Biochemist: This site on a Streptomyces SCP2 domain-containing protein mixes greasy side chains with charges of both signs. How does a nanobody cover the one without leaving the other buried and unpaired?

The target: MAARTHDFRELRKLTEGRSAEEVEAAAVEACGGVDEVLDAVFTAYRDAFDPQRAGDAQGEFQFDVTTSAGTRQYTVAVGEGRCEARRGPGAPATAVTTVGLGNLLLMAAGEVTGFRLYGKKLLTTEGDLTAAIGFKDWFVFG

The starting nanobody: QVQLQESGGGLVQAGGSLRLSCAASGSISSDDDMGWYRQAPGKQREFVAISNVGTSYVAGSVKGRFTISRDNAKNTVYLQMNSLEPEDTAVYYCNVYIFGVDYWGQGTQVTVSA

Computed backbone of the complex, before any changes:
Amino acid sequence: MAARTHDFRELRKLTEGRSAEEVEAAAVEACGGVDEVLDAVFTAYRDAFDPQRAGDAQGEFQFDVTTSAGTRQYTVAVGEGRCEARRGPGAPATAVTTVGLGNLLLMAAGEVTGFRLYGKKLLTTEGDLTAAIGFKDWFVFG
Amino acid sequence: QVQLQESGGGLVQAGGSLRLSCAASGSISSDDDMGWYRQAPGKQREFVAISNVGTSYVAGSVKGRFTISRDNAKNTVYLQMNSLEPEDTAVYYCNVYIFGVDYWGQGTQVTVSA
Repeated sequence: MAARTHDFRELRKLTEGRSAEEVEAAAVEACGGVDEVLDAVFTAYRDAFDPQRAGDAQGEFQFDVTTSAGTRQYTVAVGEGRCEARRGPGAPATAVTTVGLGNLLLMAAGEVTGFRLYGKKLLTTEGDLTAAIGFKDWFVFG
Repeated sequence: QVQLQESGGGLVQAGGSLRLSCAASGSISSDDDMGWYRQAPGKQREFVAISNVGTSYVAGSVKGRFTISRDNAKNTVYLQMNSLEPEDTAVYYCNVYIFGVDYWGQGTQVTVSA
């Protein structure tokens, strides 16, 4: 698997038939570390952004991703038809979502939704939950 | 393939109520998200409500007025809309999300007159 996961079809090959724990382990091995996996995932989100779907949407969407090597912070910033992804917290965050790396990968691959994870308490969100739920609508995960 | 059929839209005076229904056919699991979006003239489609097994959420703008419920045996989701305001006027779309793909109904018009 490439060090960058910007093709969601390739991500699905990794996730198919695997638990969240198995997915995390496989991704880390393929990419060389949790930070490499996360950089690839959030780059893929940025690249999937669709300005037409987002319209006038704006916000700083912080992700606290729990991993086998500790928690990492990433922020996806959306505004004025643009999307940026960066390491670190929102300034200020519209919503802060906490999720495990394996579940984040399953979600990105389309194997599970963020709202299903939220209902199972495997994903939590503080702040503007309405915005956090709508967030996915701005991205084309192909 | 999934097909969605909305019903229950119409014209209602401000303060009134409507109940929308959406029946889904095809391969749908009770674990798939089902919900409602709406699109007012000249605006982007916006999230209204979402349901999954045992969990539901309505957007902040309609909290306290709208309720989503689901009958998994019939693969049907409902949107109960109370205390309707003219700003609720829109085409309401049923949605289901399966394996990364959104499926949409054709929409049902809700018009709230002053």

Structural biologist: That is the problem each design faces. All structures and outcomes here are computed, not measured. Numbering runs sequentially along each chain, not by an antibody scheme, and every mutation is made in the incumbent, the best binder so far.

Biochemist: Does T55N+Y57R, in CDR2, make the binder less effective?

Structural biologist: Yes, far less by prediction, with no reliable pose. Binder T55 lies against target F115, Y118 and G119, while Y57 covers target F115, L129 and I133 and hydrogen-bonds to T130. More polar replacements probably suit this greasy patch poorly. The starting design stays.

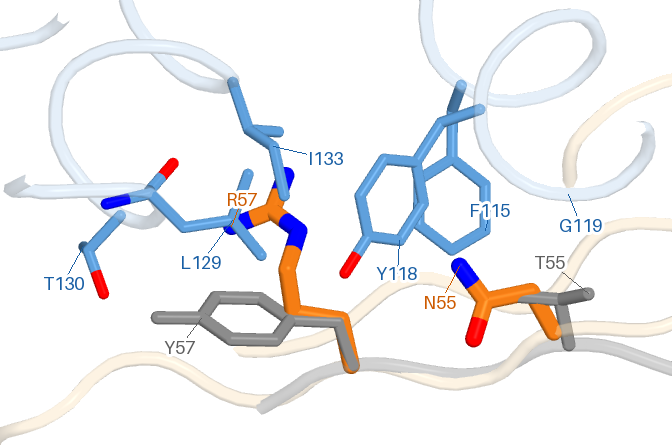
T55N+Y57R laid onto the earlier pose near target F115, Y118 and T130, with old side chains gray, new ones orange and target residues blue. Here and below, any dashes link polar atoms that lie close in one sampled model; the text counts only contacts that most of the models share.

Biochemist: Tighter or looser after Y97K+F99Q, in CDR3?

Structural biologist: Tighter, as modelled, so this becomes the incumbent. K97 keeps the tyrosine's contacts with target T113 and K136, while Q99 gives up a backbone hydrogen bond to target R12. Target K136 trades its salt bridge with binder D102 for a hydrogen bond with framework Y37. These contacts don't readily explain the gain.

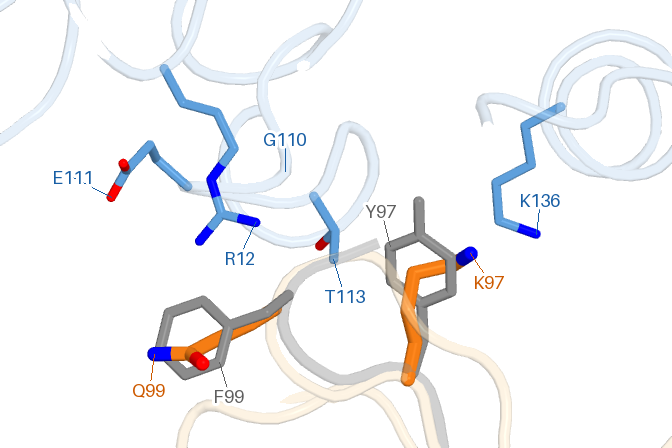
Y97K+F99Q beside target R12, T113 and K136.

Biochemist: Is it fair to say D31S+I50E+N52R outperforms the incumbent?

Structural biologist: No, it is predicted to underperform badly, and cannot be placed with confidence. D31S removes CDR1's salt bridge to target R116, and the CDR2 mutations put charges where I50 and N52 touch target F115. Either could be costly.

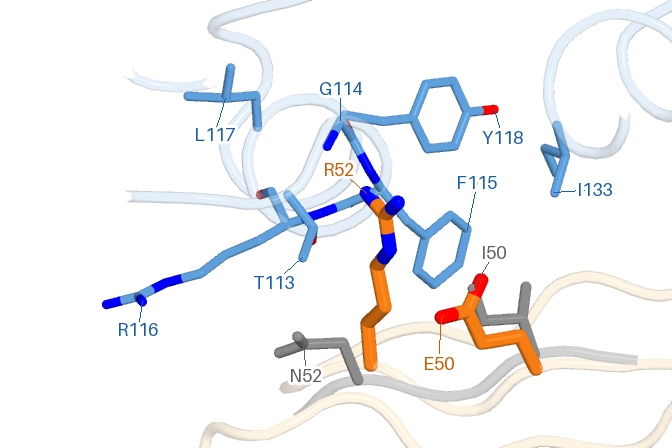
I50E+N52R laid onto the earlier pose near target F115, R116 and I133.

Biochemist: Verdict on D33H+V58N?

Structural biologist: Very detrimental in the model, with no dependable pose. CDR1's D33 hydrogen-bonds to target T113 and rests against F115, whereas CDR2's V58 only grazes target T130. I suspect the bulkier histidine, though the two aren't separated.

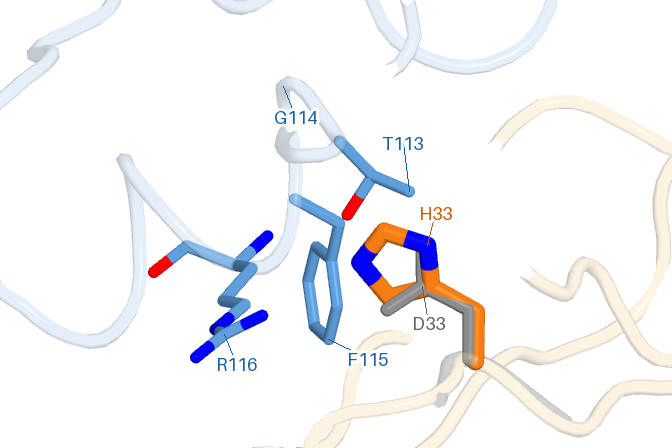
D33H laid onto the earlier pose near target T113 and F115.

Biochemist: How would T55V+K97Y change engagement?

Structural biologist: It is expected to weaken it. V55 keeps target F115 and G119 but loses Y118. The restored Y97 touches target T113 but not K136, which switches from binder Y37 back to D102. The incumbent stands.

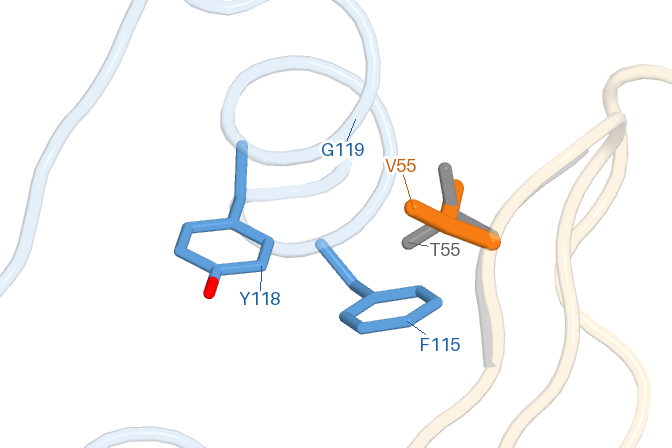
T55V beside target F115, Y118 and G119.

Biochemist: Would G54D+T55V+K97E be a stronger or weaker candidate?

Structural biologist: Stronger, the prediction says, and it takes over. In CDR2, G54 has no steady contact, but D54 reaches target G119 and forms a salt bridge with K120. E97 pairs with target K136, as does binder D102, and binder G100 gains a backbone hydrogen bond to target G110. V55 retains all the threonine's contacts. Acids facing lysines plausibly help, though no mutation is isolated.

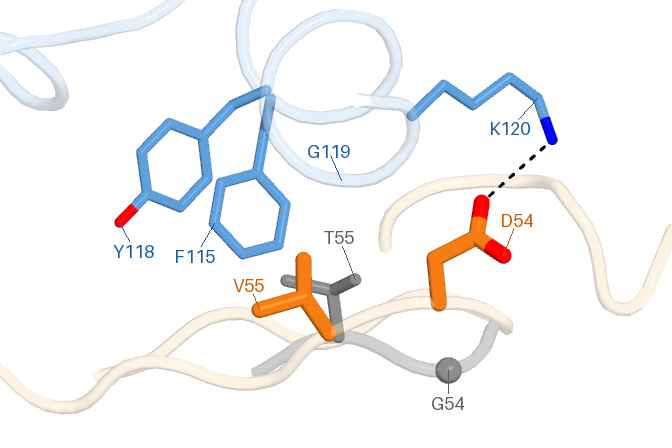
G54D+T55V beside target F115, Y118, G119 and K120.

Biochemist: Does I50F+Y57F+E97T make the binder less effective?

Structural biologist: Yes, by a wide predicted margin. F50 still meets target F115, but F57, lacking the hydroxyl, loses both hydrogen bonds to target T130 and its contact with F115. T97 forfeits the salt bridge to target K136. A ring alone may not suffice at 57.

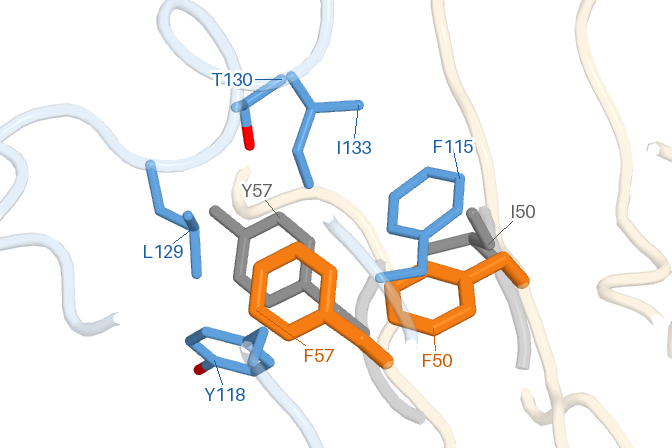
I50F+Y57F beside target F115, L129, T130 and I133.

Biochemist: Tighter or looser after D33T+D54Y+Y57L?

Structural biologist: Much looser, computationally, and no convincing pose emerges. It replaces three polar partners together: D33 for target T113, D54 for target K120 and Y57 for target T130. The blame can't be divided.

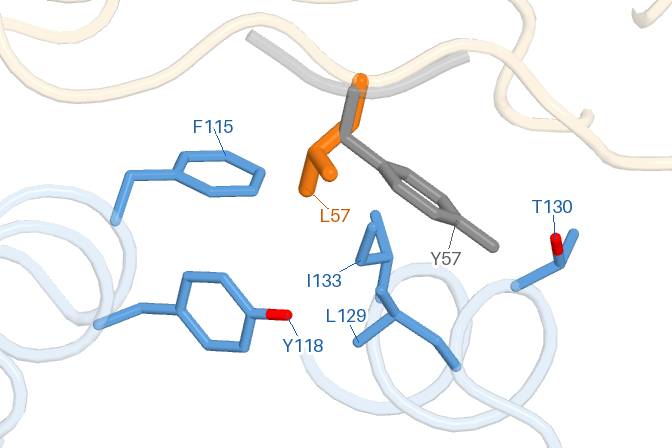
Y57L beside target F115, L129, T130 and I133.

Biochemist: Does Y57Q+G100F outperform the incumbent?

Structural biologist: No, it is predicted to underperform. Q57 still lies on target F115, L129 and I133 but lets go of T130. In CDR3, F100 exchanges the glycine's backbone hydrogen bond for packing against target A108, A109, G110 and F141, and binder D102 loses its salt bridge. The added surface apparently doesn't repay those losses.

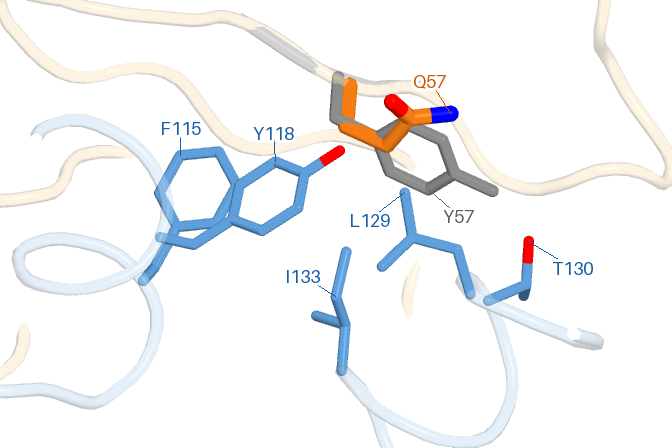
Y57Q beside target F115, L129, T130 and I133.

Biochemist: Verdict on S51A+V58P, in CDR2?

Structural biologist: Neutral in the model, so the incumbent remains. Residue 51 only brushes target F115 either way, and 58 has no steady contact, which probably explains the tolerance.

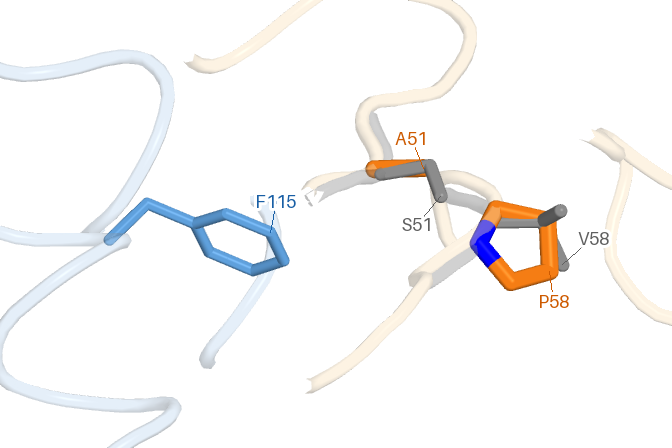
S51A+V58P with target F115.

Biochemist: How would D33Y+S51D+V55I change engagement?

Structural biologist: It is expected to weaken it greatly. Y33 leaves target T113 to hydrogen-bond with the backbone of F115 and R116. I55 keeps only target Y118, and D51 makes no lasting contact. Framework Y37 and Q44 lose their hydrogen bonds to target D137 and Q52, suggesting that larger side chains shift the whole binder.

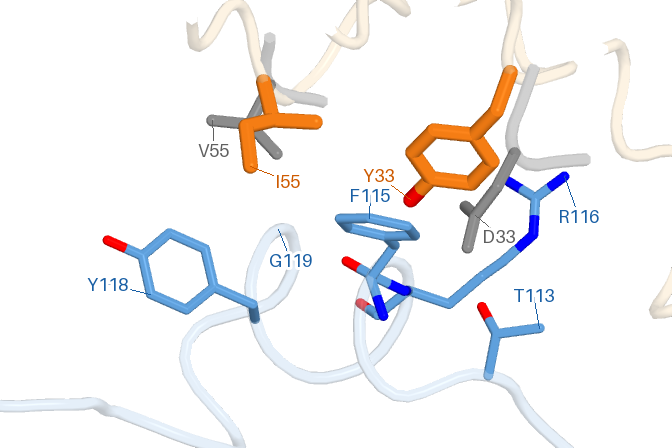
D33Y+V55I beside target T113, F115, R116 and Y118.

Biochemist: Would E97N+Q99A+G100A be stronger or weaker?

Structural biologist: Neither; it is modelled as equivalent and isn't kept. N97 still touches target T113 without the salt bridge to K136, A99 skims target G110 as Q99 does, and A100 rests on G110 instead of hydrogen-bonding. So E97's charge seems dispensable, perhaps because binder D102 also pairs with that lysine.

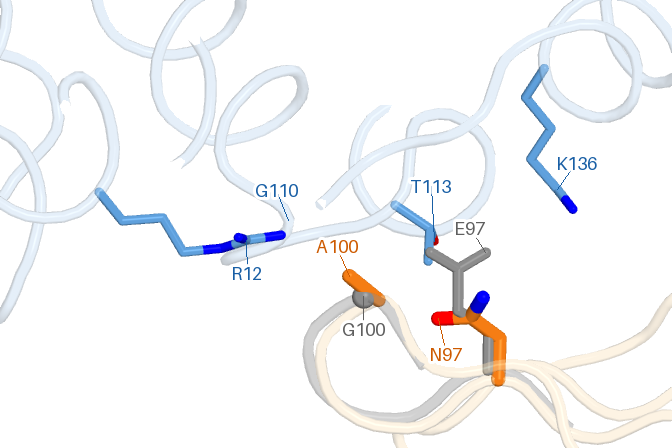
E97N+G100A beside target G110, T113 and K136.

Biochemist: Does V55F+Y57G+V58M make the binder less effective?

Structural biologist: Yes, far less by prediction, leaving no trustworthy pose. Glycine strips away the ring covering target F115, L129 and I133, and phenylalanine may crowd the valine's place beside target G119. Binder V58 has no steady contact to lose.

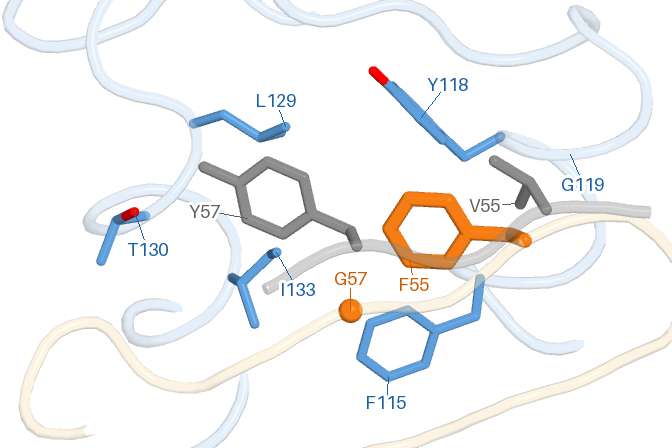
V55F+Y57G laid onto the earlier pose near target F115, G119, L129 and I133.

Biochemist: Tighter or looser after E97F+G100N?

Structural biologist: Tighter, as computed, making it the incumbent. F97 gives up target T113 and the salt bridge to lie against K136 and F141. N100 also touches target F141, and hydrogen-bonds to the backbone of A108 instead of G110. Elsewhere, binder N52 gains a hydrogen bond to target F115's backbone, and D54 pairs with target R116. Covering F141 may be what helps, though the credit is shared.

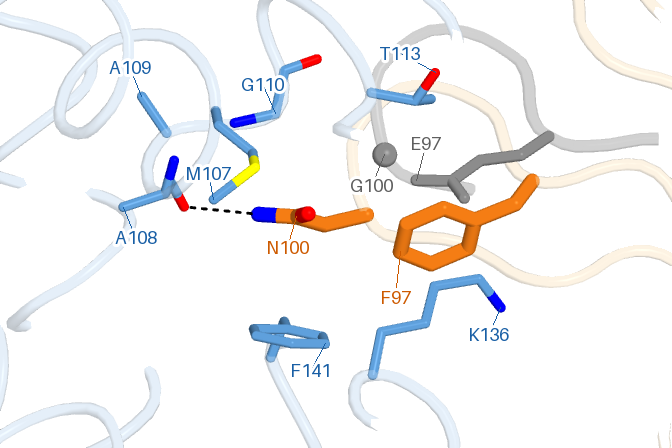
E97F+G100N beside target A108, K136 and F141.

Biochemist: Does V55P+A59S+F97V outperform the incumbent?

Structural biologist: No, it is predicted to fall far short, with no credible pose. Proline could distort CDR2 where V55 meets target F115 and Y118, and valine offers less than F97's ring to target F141. Binder A59 hardly reaches target T130.

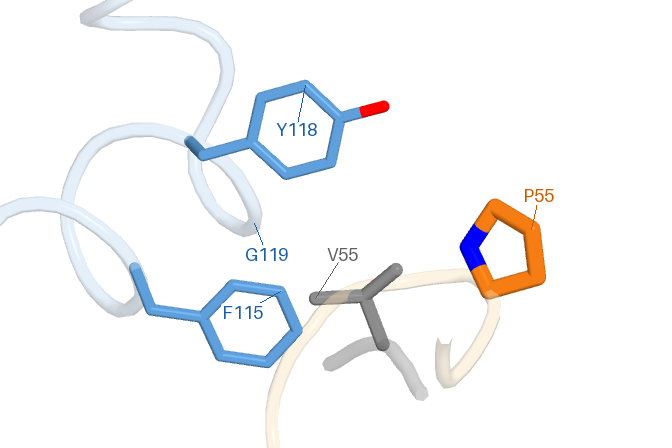
V55P laid onto the earlier pose near target F115, Y118 and G119.

Biochemist: Verdict on S56R+F97L?

Structural biologist: Detrimental, in the model. CDR2 residue 56 just grazes target F115 before and after. L97 keeps target K136 but swaps F141 for T113, and the recent bonds from binder N52 and D54 disappear. That hints at the ring's value, though R56 may contribute.

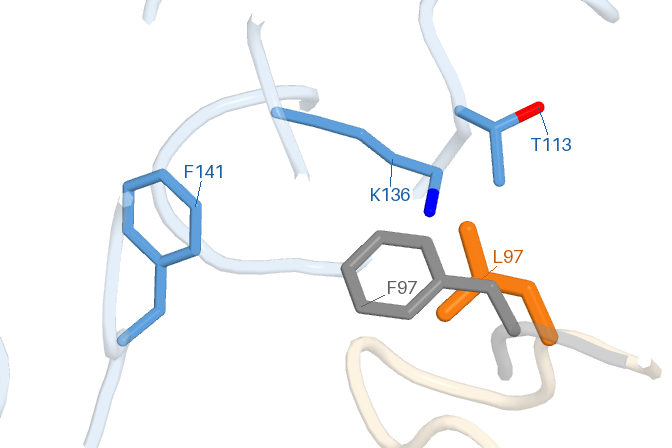
F97L beside target T113, K136 and F141.

Biochemist: Which design comes out best overall?

Structural biologist: The one carrying G54D+T55V+Y97F+F99Q+G100N. It is predicted to bind far better than the start, with a confidently modelled interface.

Its sequence: QVQLQESGGGLVQAGGSLRLSCAASGSISSDDDMGWYRQAPGKQREFVAISNVDVSYVAGSVKGRFTISRDNAKNTVYLQMNSLEPEDTAVYYCNVFIQNVDYWGQGTQVTVSA

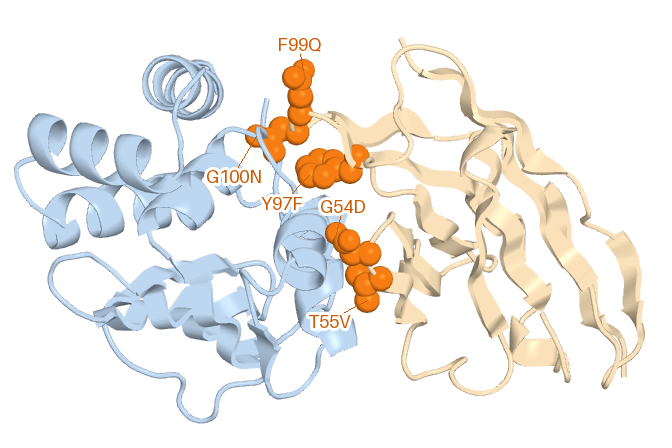
The final complex, with the target pale blue, the binder pale orange and side chains that differ from the start as orange spheres.

Biochemist: So what does this target want?

Structural biologist: The predictions favor a greasy core with polar partners around it. Binder I50, N52, a compact V55 and Y57 surround target F115, with the tyrosine also hydrogen-bonding to T130. Binder D33 holds target T113, framework Y37 holds D137, and acids at binder 54 and 102 meet target R116 and K136. In CDR3, they favor a phenylalanine at 97 paired with an asparagine at 100, both against target F141.

Avoid replacing binder D33 or Y57, putting charges at 50 and 52, or placing bulk or proline at 55. Every such design is predicted to bind worse, although each carries other mutations too. Binder 51, 58 and 99 sit at the fringe and seem to tolerate some change.